# Substitutions in a nanobody against a DarT domain-containing protein

The target was a DarT domain-containing protein from Bacillota.

Target sequence: MEYIFEDYTKTKKVYHIVSLNDLDRVIKNGICYDDKITYNTKYKGFHDYIDKFKGKNIPSWVMRSKCIFASLNYKKDHNFHSHSAILSVNIDEERCWIANENLANVIYEPFALRNTVTFENCKSFLDKNGERILKKYWDTSISFKENLKVRKDLKKGYDAEVLICHPISKEDIQILYICSDHKIMSLEQFNMYFS

Starting nanobody, numbered sequentially along the chain: QVQLVESGGGLVQAGGSLRLSCAASGFTISDADLRWYRQAPGKEREWVAAIFSASGRTYYADSVKGRFTISRDNAKNTVYLQMNSLKPEDTAVYYCNVLPKEKGGGFFEYWGQGTQVTVSA

Here is the predicted structure of the unmutated complex.
């Protein structure tokens, strides 16, 4: 098996990664789209920029700026960052969307540097290519339920991100693993190792 | 515990050079966006240099372009800022900033404690 977890059709789970610094808050309060300091300082503007190119065929509730990001699975050779927790979460399939993160990633670097005079090409790149690429991001996106039939998440070159467009309550969260020094361990193992 | 520890700061005369280091522990820098910021007294923190993990490309603020070089050594888990042709305007506390890229939504950010660089006329 190439993947760490069993397929969604068997587990009904998607996966969200948080820093250990946030874990206690998350298990007590659940997850919201804006519950991390980096949302306001780094990412809201980027998500707003991507949302600007959303086509009329995309439901109005699908907003990158107001969603929680998750993955359907991870390949067995995936390198998780140390000091993180891997959570499984229950979702409302009717309020989730699938998009190709590769297309968003192409835009992130130029967007982050767009106001930097040092790299004149970043703003120029966005002016020339941003609309085309981000329209493709939305045009190749689909509902979570339709993806269960089409399986874009299994296609080469489509790095599926799950857009969870609803809050996740604490009852829908399970801590699966703790990642420390790029080693994955169960919560029980972590507690014994660091007790 | 995640830690970023900057070192290499100090007092140097204009025209001189310093090499700042940012040693990371508790996580691996190879898949993270790596940045240096600085903050002069009474001013807002400003971006200086970056390496983006996906592209490996380096970027610099106009005020330091051609004089500063950001680099990394994954084997030592360390980020560097080589600062040449230093000017009094470069006087600031320099901070290492690391943004691990993680599929599935975690938007992690780590800051170092900072190291003072003072450039005398």
């Amino acid at each position: 098996m190439e993947y760490i977890f069993e397929d969604y059709t068997k587990t009904k789970k998607v996966y969200h990664i948080v820093s250990l610094n946030d874990l206690d808050r998350v298990i007590k309060n659940g997850i919201c789209y804006d519950d991390k300091i980096t949302y306001n300082t780094k990412y809201k503007g980027f998500h707003d920029y991507i949302d600007k190119f959303k086509g009329k065929n995309i439901p109005s509730w699908v907003m990158r700026s107001k969603c929680i990001f998750a993955s359907l699975n991870y390949k067995k050779d995936h390198n998780f960052h140390s000091h993180s927790a891997i959570l499984s979460v229950n979702i409302d399939e009717e309020r989730c969307w699938i998009a190709n993160e590769n297309l968003a990633n192409v835009i992130y670097e130029p967007f982050a540097l767009r106001n930097t005079v040092t790299f004149e090409n970043c703003k120029s790149f966005l002016d020339k290519n941003g609309e085309r690429i981000l329209k493709k991001y939305w045009d190749t996106s689909i509902s979570f339920k339709e993806n269960l039939k089409v399986r874009k998440d299994l296609k080469k070159g489509y790095d599926a991100e799950v857009l969870i467009c609803h809050p996740i309550s604490k009852e829908d969260i399970q801590i699966l693993y703790i990642c420390s020094d790029h080693k994955i361990m169960s919560l029980e193992q972590f507690n014994m190792y660091f007790s | 515990q995640v830690q970023l520890v900057e070192s290499g700061g100090g007092l140097v005369q204009a025209g001189g050079s310093l090499r700042l280091s940012c040693a990371a522990s508790g996580f691996t820098i190879s898949d993270a966006d790596l940045r240096w910021y600085r903050q002069a007294p009474g001013k807002e923190r400003e971006w200086v240099a970056a390496i983006f993990s996906a592209s490996g490309r380096t970027y610099y603020a106009d005020s330091v372009k051609g004089r500063f070089t950001i680099s990394r050594d994954n084997a030592k888990n360390t980020v560097y800022l080589q600062m040449n042709s230093l000017k009094p305007e470069d006087t600031a506390v320099y901070y290492c900033n690391v943004l691990p890229k993680e599929k599935g939504g975690g938007f992690f950010e780590y800051w170092g404690q900072g190291t003072q660089v003072t450039v005398s006329a």

All structures and binding effects were computed, not measured.

## Step 1: D33L and G104P

In the starting binder, D33 in CDR1 grazed target Y108, while the backbone of G104 in CDR3 hydrogen-bonded to target H16 and I17. Computed binding went down, and no reliable pose emerged. Proline lacks a backbone NH and restricts loop shape, which may have disrupted those bonds, though D33L could also have contributed.

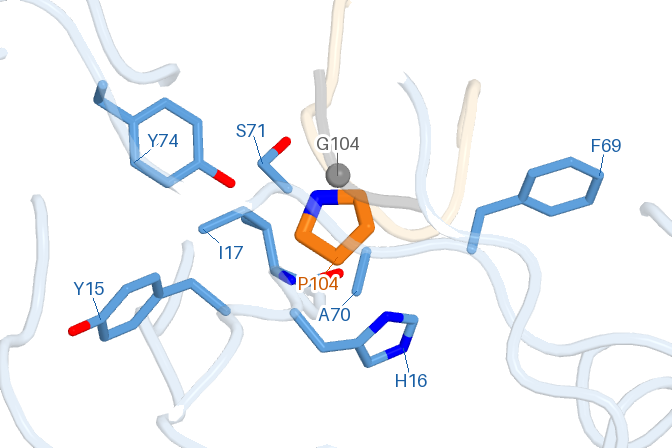
G104P overlaid on the earlier pose near target H16 and I17, with the old residue gray, the new orange and the target's blue. The close-ups each come from a single predicted structure, whose polar contacts are dashed; the description keeps to bonds found in a majority of the models.

## Step 2: E102V and K103F

Binder E102 in CDR3 lay against target I17, F80 and H81, hydrogen-bonding to H78 and the H81 backbone. Its neighbor K103 touched target S71, Y74 and A160 and formed a salt bridge with D159. The pair was predicted to diminish binding. The variant could not be placed confidently, plausibly because hydrophobic side chains cannot replace those polar bonds.

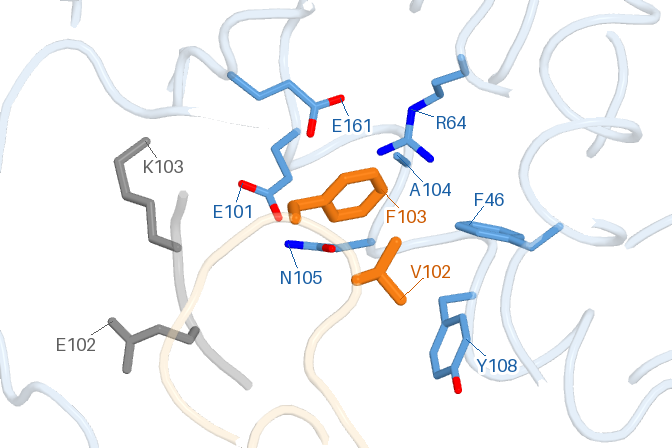
K103F and E102V overlaid on the earlier pose, with target E101, Y108 and E161.

## Step 3: D31N and R35H

In CDR1, D31 brushed target N79, and R35 hydrogen-bonded to target Y108 while sitting near target K42. Predicted binding was stronger, and this became the working design. N31 stayed marginal, H35 had no stable partner, and binder K101 gained packing against target Y108. Relieving repulsion with K42 may have outweighed the lost bond, but neither substitution was tested alone.

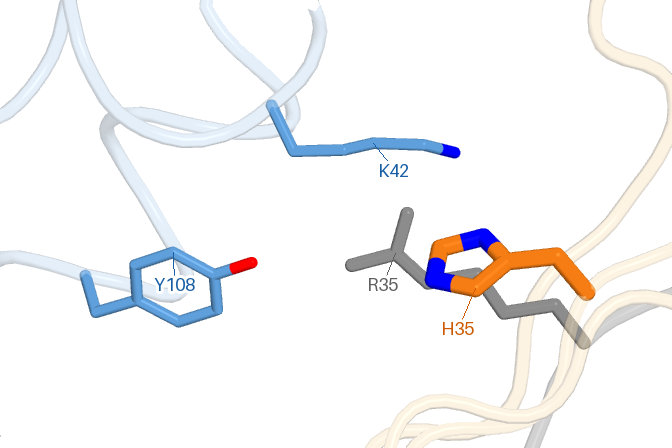
R35H beside target K42 and Y108.

## Step 4: Y59M and G104Y

Binder Y59 in CDR2 hydrogen-bonded to target E109 and rested against E109, L113 and F119; G104 bonded to target H16 and I17. Computed binding went down sharply, leaving no dependable pose. Methionine lacks tyrosine's hydroxyl, and a ring at 104 may have crowded a close backbone approach.

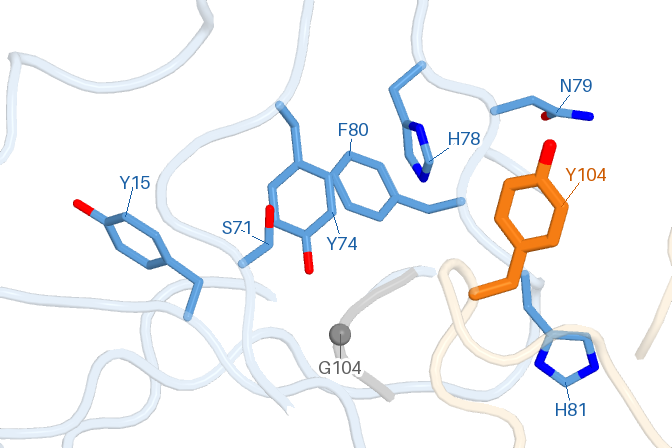
G104Y overlaid on the earlier pose near target S71, Y74 and H78.

## Step 5: D33S and F52Y

Binder D33 lightly touched target Y108, and F52 in CDR2 nestled against the helical target residues Y108, E109, A112 and L113. Predicted binding was much weaker, with no trustworthy pose. An added hydroxyl may suit this largely nonpolar patch poorly, or D33 may have mattered more than its faint contact suggested.

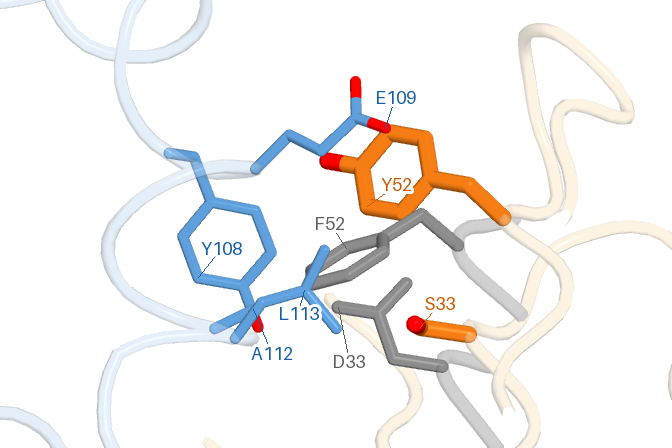
F52Y and D33S with target Y108, E109, A112 and L113.

## Step 6: F52W and L99F

Binder F52 covered that same helical patch, while L99 in CDR3 skimmed target K42 and Y43. These substitutions were predicted to diminish binding. W52 kept the same partners and F99 settled against target Y43, so the contacts did not explain the decline.

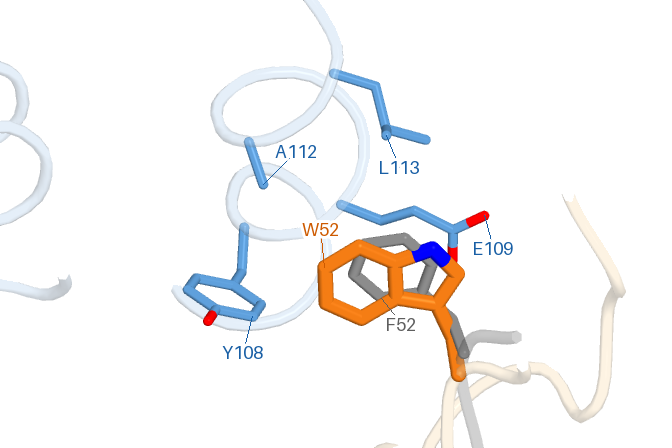
F52W against target Y108, E109, A112 and L113.

## Step 7: Y59I

Binder Y59 supplied a hydrogen bond to target E109 and packing against E109, L113 and F119. With isoleucine there, computed binding went down. I59 reached only L113, and binder T28, F52 and D62 lost interactions with target H182, Y108 and T118, respectively. Tyrosine's reach and hydroxyl probably helped seat the wider interface.

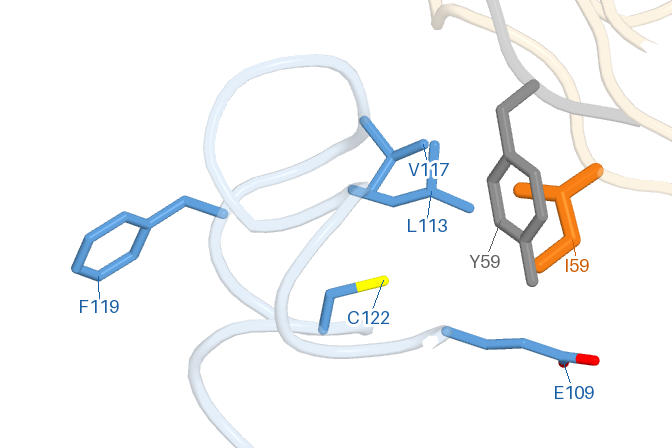
Y59I near target E109, L113 and F119.

## Step 8: G104S and G105M

In CDR3, G104 bonded through its backbone to target H16 and I17, and G105 grazed those residues and F69. Predicted binding was weaker. S104 traded its bonds for contact with target A70, and M105 found only glancing contacts. Binder F107 gained target K36, but K101 left target Y108 and K103 lost its bond to target Y74. The loop may have needed glycine's conformational freedom.

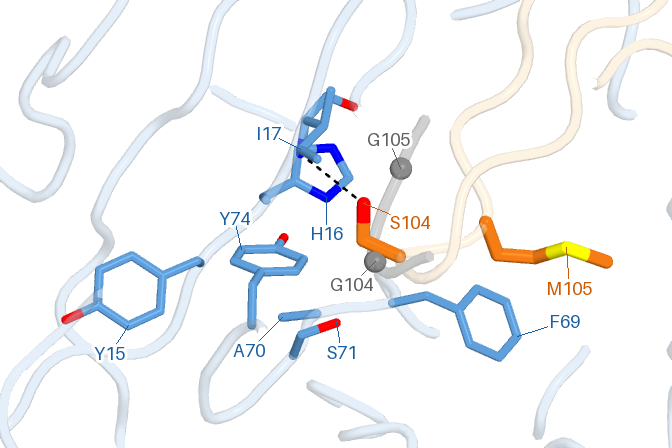
G104S and G105M with target H16, I17, F69 and A70.

## Step 9: G26D and F52R

The backbone of G26 in CDR1 hydrogen-bonded to target S82, and binder F52 lay on the patch around target A112. The pair was predicted to diminish binding greatly, and the pose was unresolved. Burying a charge at 52 or restricting the backbone at 26 could each have been costly.

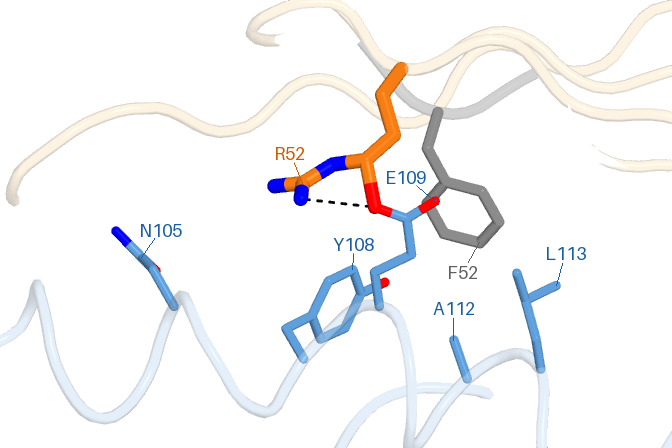
F52R near target Y108, E109, A112 and L113.

## Step 10: F27M and G106P

F27 in CDR1 brushed target H81 and S82, while G106 in CDR3 shared a backbone hydrogen bond with target I17. Computed binding went up, and both substitutions entered the working design.

The pose shifted: P106 rested on target Y43 and bonded through its backbone to T38, while M27 remained peripheral. Binder L99 gained packing with target K42, and K103 with target F69 and E161. In exchange, E102 lost its packing with target F80 and bond to H81, and K103 its bond to target Y74. Proline may have stiffened a better-fitting loop shape, although its effect was not isolated.

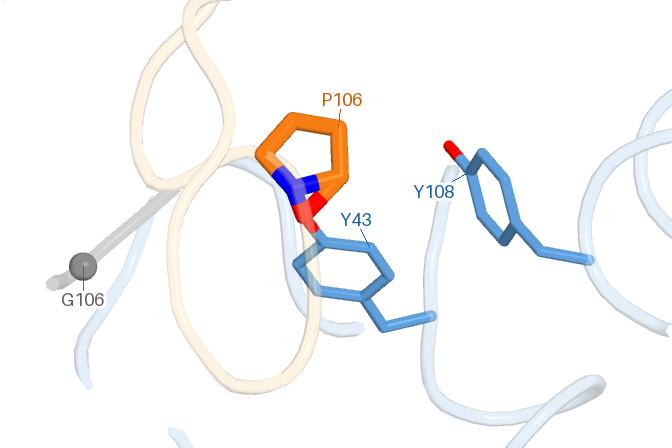
G106P near target Y43 and Y108, with the old binder overlaid on the new pose.

## Step 11: R57G and G104Y

R57 in CDR2 formed a salt bridge with target E109, and the binder's G104 backbone now bonded to target E101. Predicted binding was far weaker, with no credible placement. As in step 4, tyrosine may have been too bulky at 104, though glycine at 57 could also have loosened CDR2.

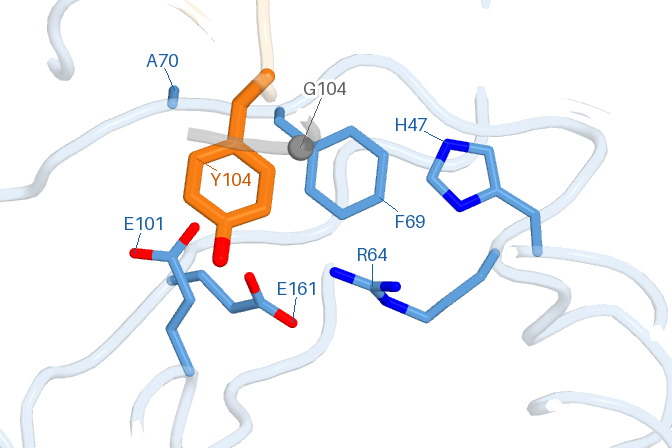
G104Y overlaid on the earlier pose near target H47, F69 and E101.

## Step 12: K103L and F107T

Binder K103 formed salt bridges with target E101 and D159, bonded to the A160 backbone and touched F69, S71 and E161. F107 in CDR3 sat among target I17, V18, S19, K36, H81 and S84. Computed binding went down. L103 still packed but made no polar bonds, and T107 retained only K36. Binder K101 and F108 also lost contacts. Removing both the charge and the ring probably left CDR3 less well anchored.

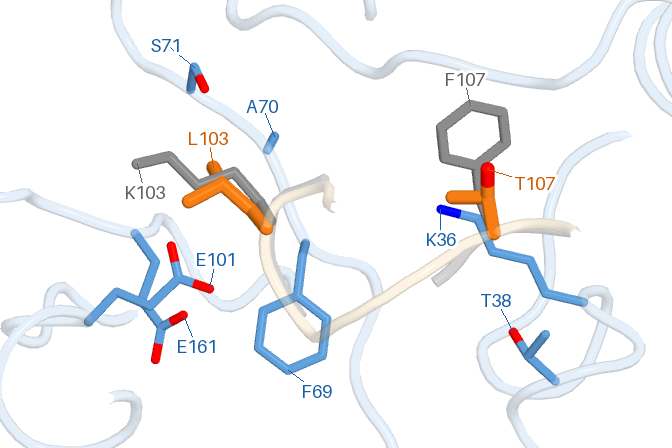
K103L and F107T with target K36, S71, E101 and E161.

## Step 13: Y59N and E102F

Binder Y59 hydrogen-bonded to target E109 and leaned on L113, while E102 touched target I17. The substitutions were predicted to diminish binding markedly, and no pose was reliable. Asparagine was probably too short to stand in for tyrosine, consistent with step 7; the share due to E102F was unclear.

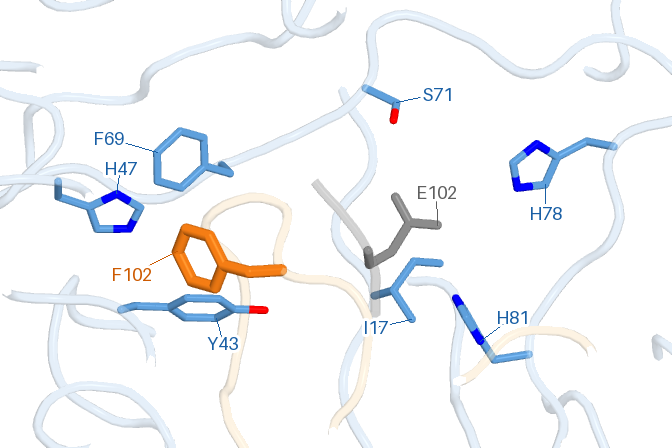
E102F overlaid on the earlier pose near target I17, H78 and H81.

## Step 14: F52R and K103R

Binder F52 covered target Y108, E109, A112 and L113, and K103 paired with target E101 and D159. Predicted binding came out weaker. R103 preserved those salt bridges, whereas R52 kept only target E109, forming a salt bridge as binder S55 and R57 lost their bonds to it. Binder K101 also left target Y108. This suggested, without isolating it, a cost from disrupting CDR2.

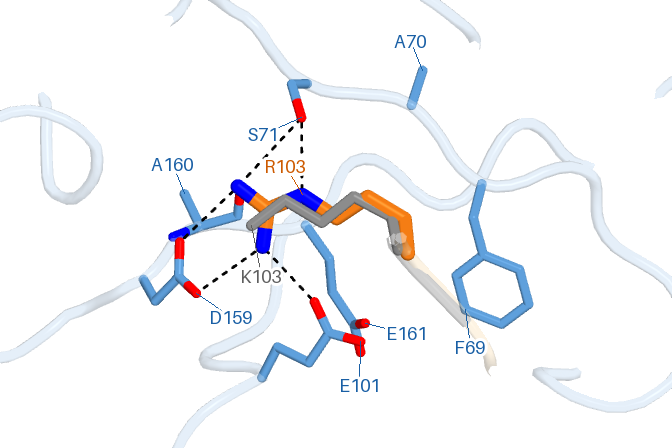
K103R among target S71, E101, D159 and E161.

## Step 15: D33T and F52L

Binder D33 skimmed target Y108, part of the helical patch under F52. Computed binding went down steeply, without a convincing pose. Leucine may lack the flat surface this patch favors, but every variant altering D33 also lost its pose, so the cause stayed ambiguous.

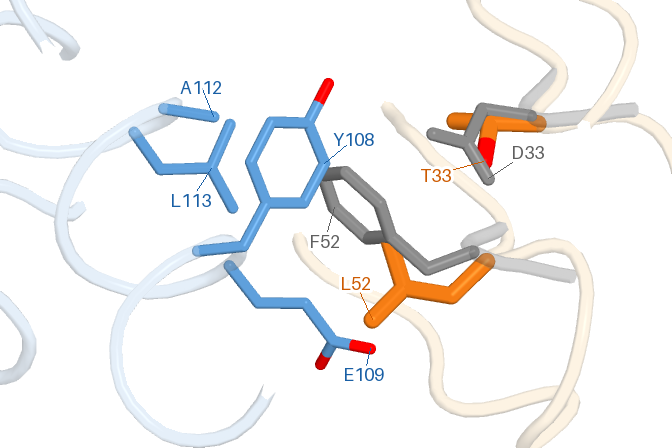
F52L and D33T overlaid on the earlier pose near target Y108, A112 and L113.

## Step 16: R57Y

Binder R57 held a salt bridge to target E109. Predicted binding was essentially unchanged, and the working design kept arginine. Y57 only grazed E109, so the bridge appeared dispensable, perhaps because binder S55 and Y59 also engaged that carboxylate.

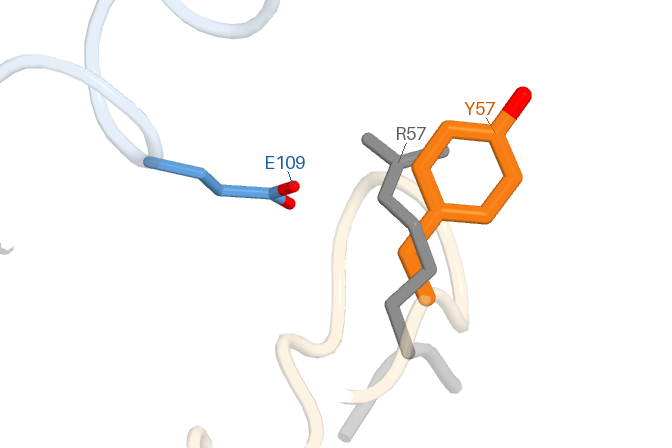
R57Y beside target E109.

## Step 17: F108Y

F108 in CDR3 lay against target S19, N21, D22 and I37. The substitution was predicted to boost binding and joined the working design. Binder Y108 kept these contacts except D22, and binder N31 gained a hydrogen bond to target H81. Tyrosine may better suit this fairly polar surface, although no hydrogen bond from its hydroxyl to the target appeared.

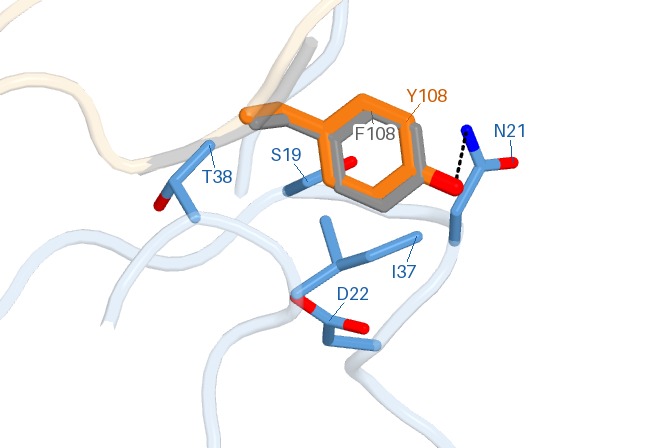
F108Y with target S19, N21, D22 and I37.

## Step 18: G104L and P106G

The binder's G104 backbone bonded to target H47 and E101, while P106 bonded to target T38 and rested on Y43. Computed binding went down. L104 kept its bonds and added packing, including against target F46 and Y108, but G106 made only faint contacts. Elsewhere, binder K103 and F107 gained hydrogen bonds, while N31 lost its bond to target H81 and K103 lost some packing. Removing proline may have outweighed the additions, or leucine may have strained the loop.

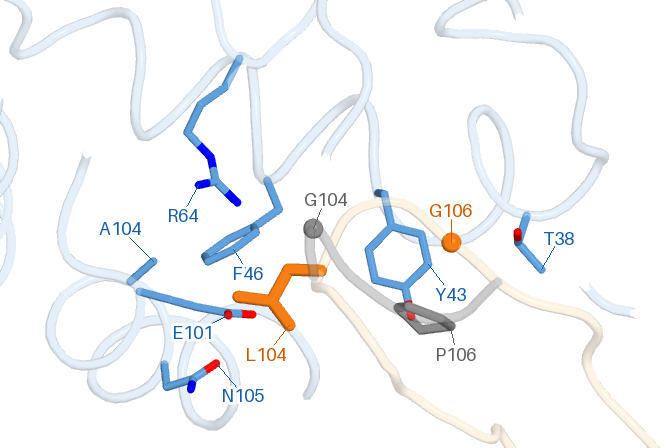
G104L and P106G near target T38, Y43, F46 and E101.

## The final design

The best design came from step 17 and carried F27M, D31N, R35H, G106P and F108Y. Its predicted binding was far stronger than the starting nanobody's, with moderate confidence in the modelled interface.

Final sequence: QVQLVESGGGLVQAGGSLRLSCAASGMTISNADLHWYRQAPGKEREWVAAIFSASGRTYYADSVKGRFTISRDNAKNTVYLQMNSLKPEDTAVYYCNVLPKEKGGPFYEYWGQGTQVTVSA

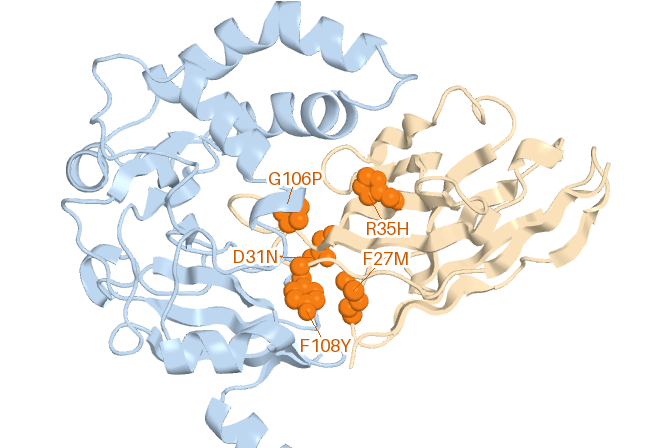
The final complex, with the target pale blue, the binder pale orange and the substituted side chains as orange spheres.

## What the predictions favored

In CDR3, the predictions favored a long, positive side chain at 103 facing target E101 and D159, phenylalanine at 107 among target I17, V18 and H81, and tyrosine at 108 beside target S19, N21 and I37. Proline at 106 against target Y43, and histidine replacing arginine at 35 near target K42, each belonged to a favorable pair.

In CDR2, they favored phenylalanine at 52 on the helix around target A112, and tyrosine at 59 reaching both target E109 and L113. Position 57 tolerated tyrosine in place of its charge.

The predictions argued against shortening binder Y59 and, less directly because the substitutions came in pairs, against replacing D33, F52 or G104 or making E102 and K103 hydrophobic. Extra packing alone did not ensure stronger predicted binding; loop shape and matched charges appeared to matter too.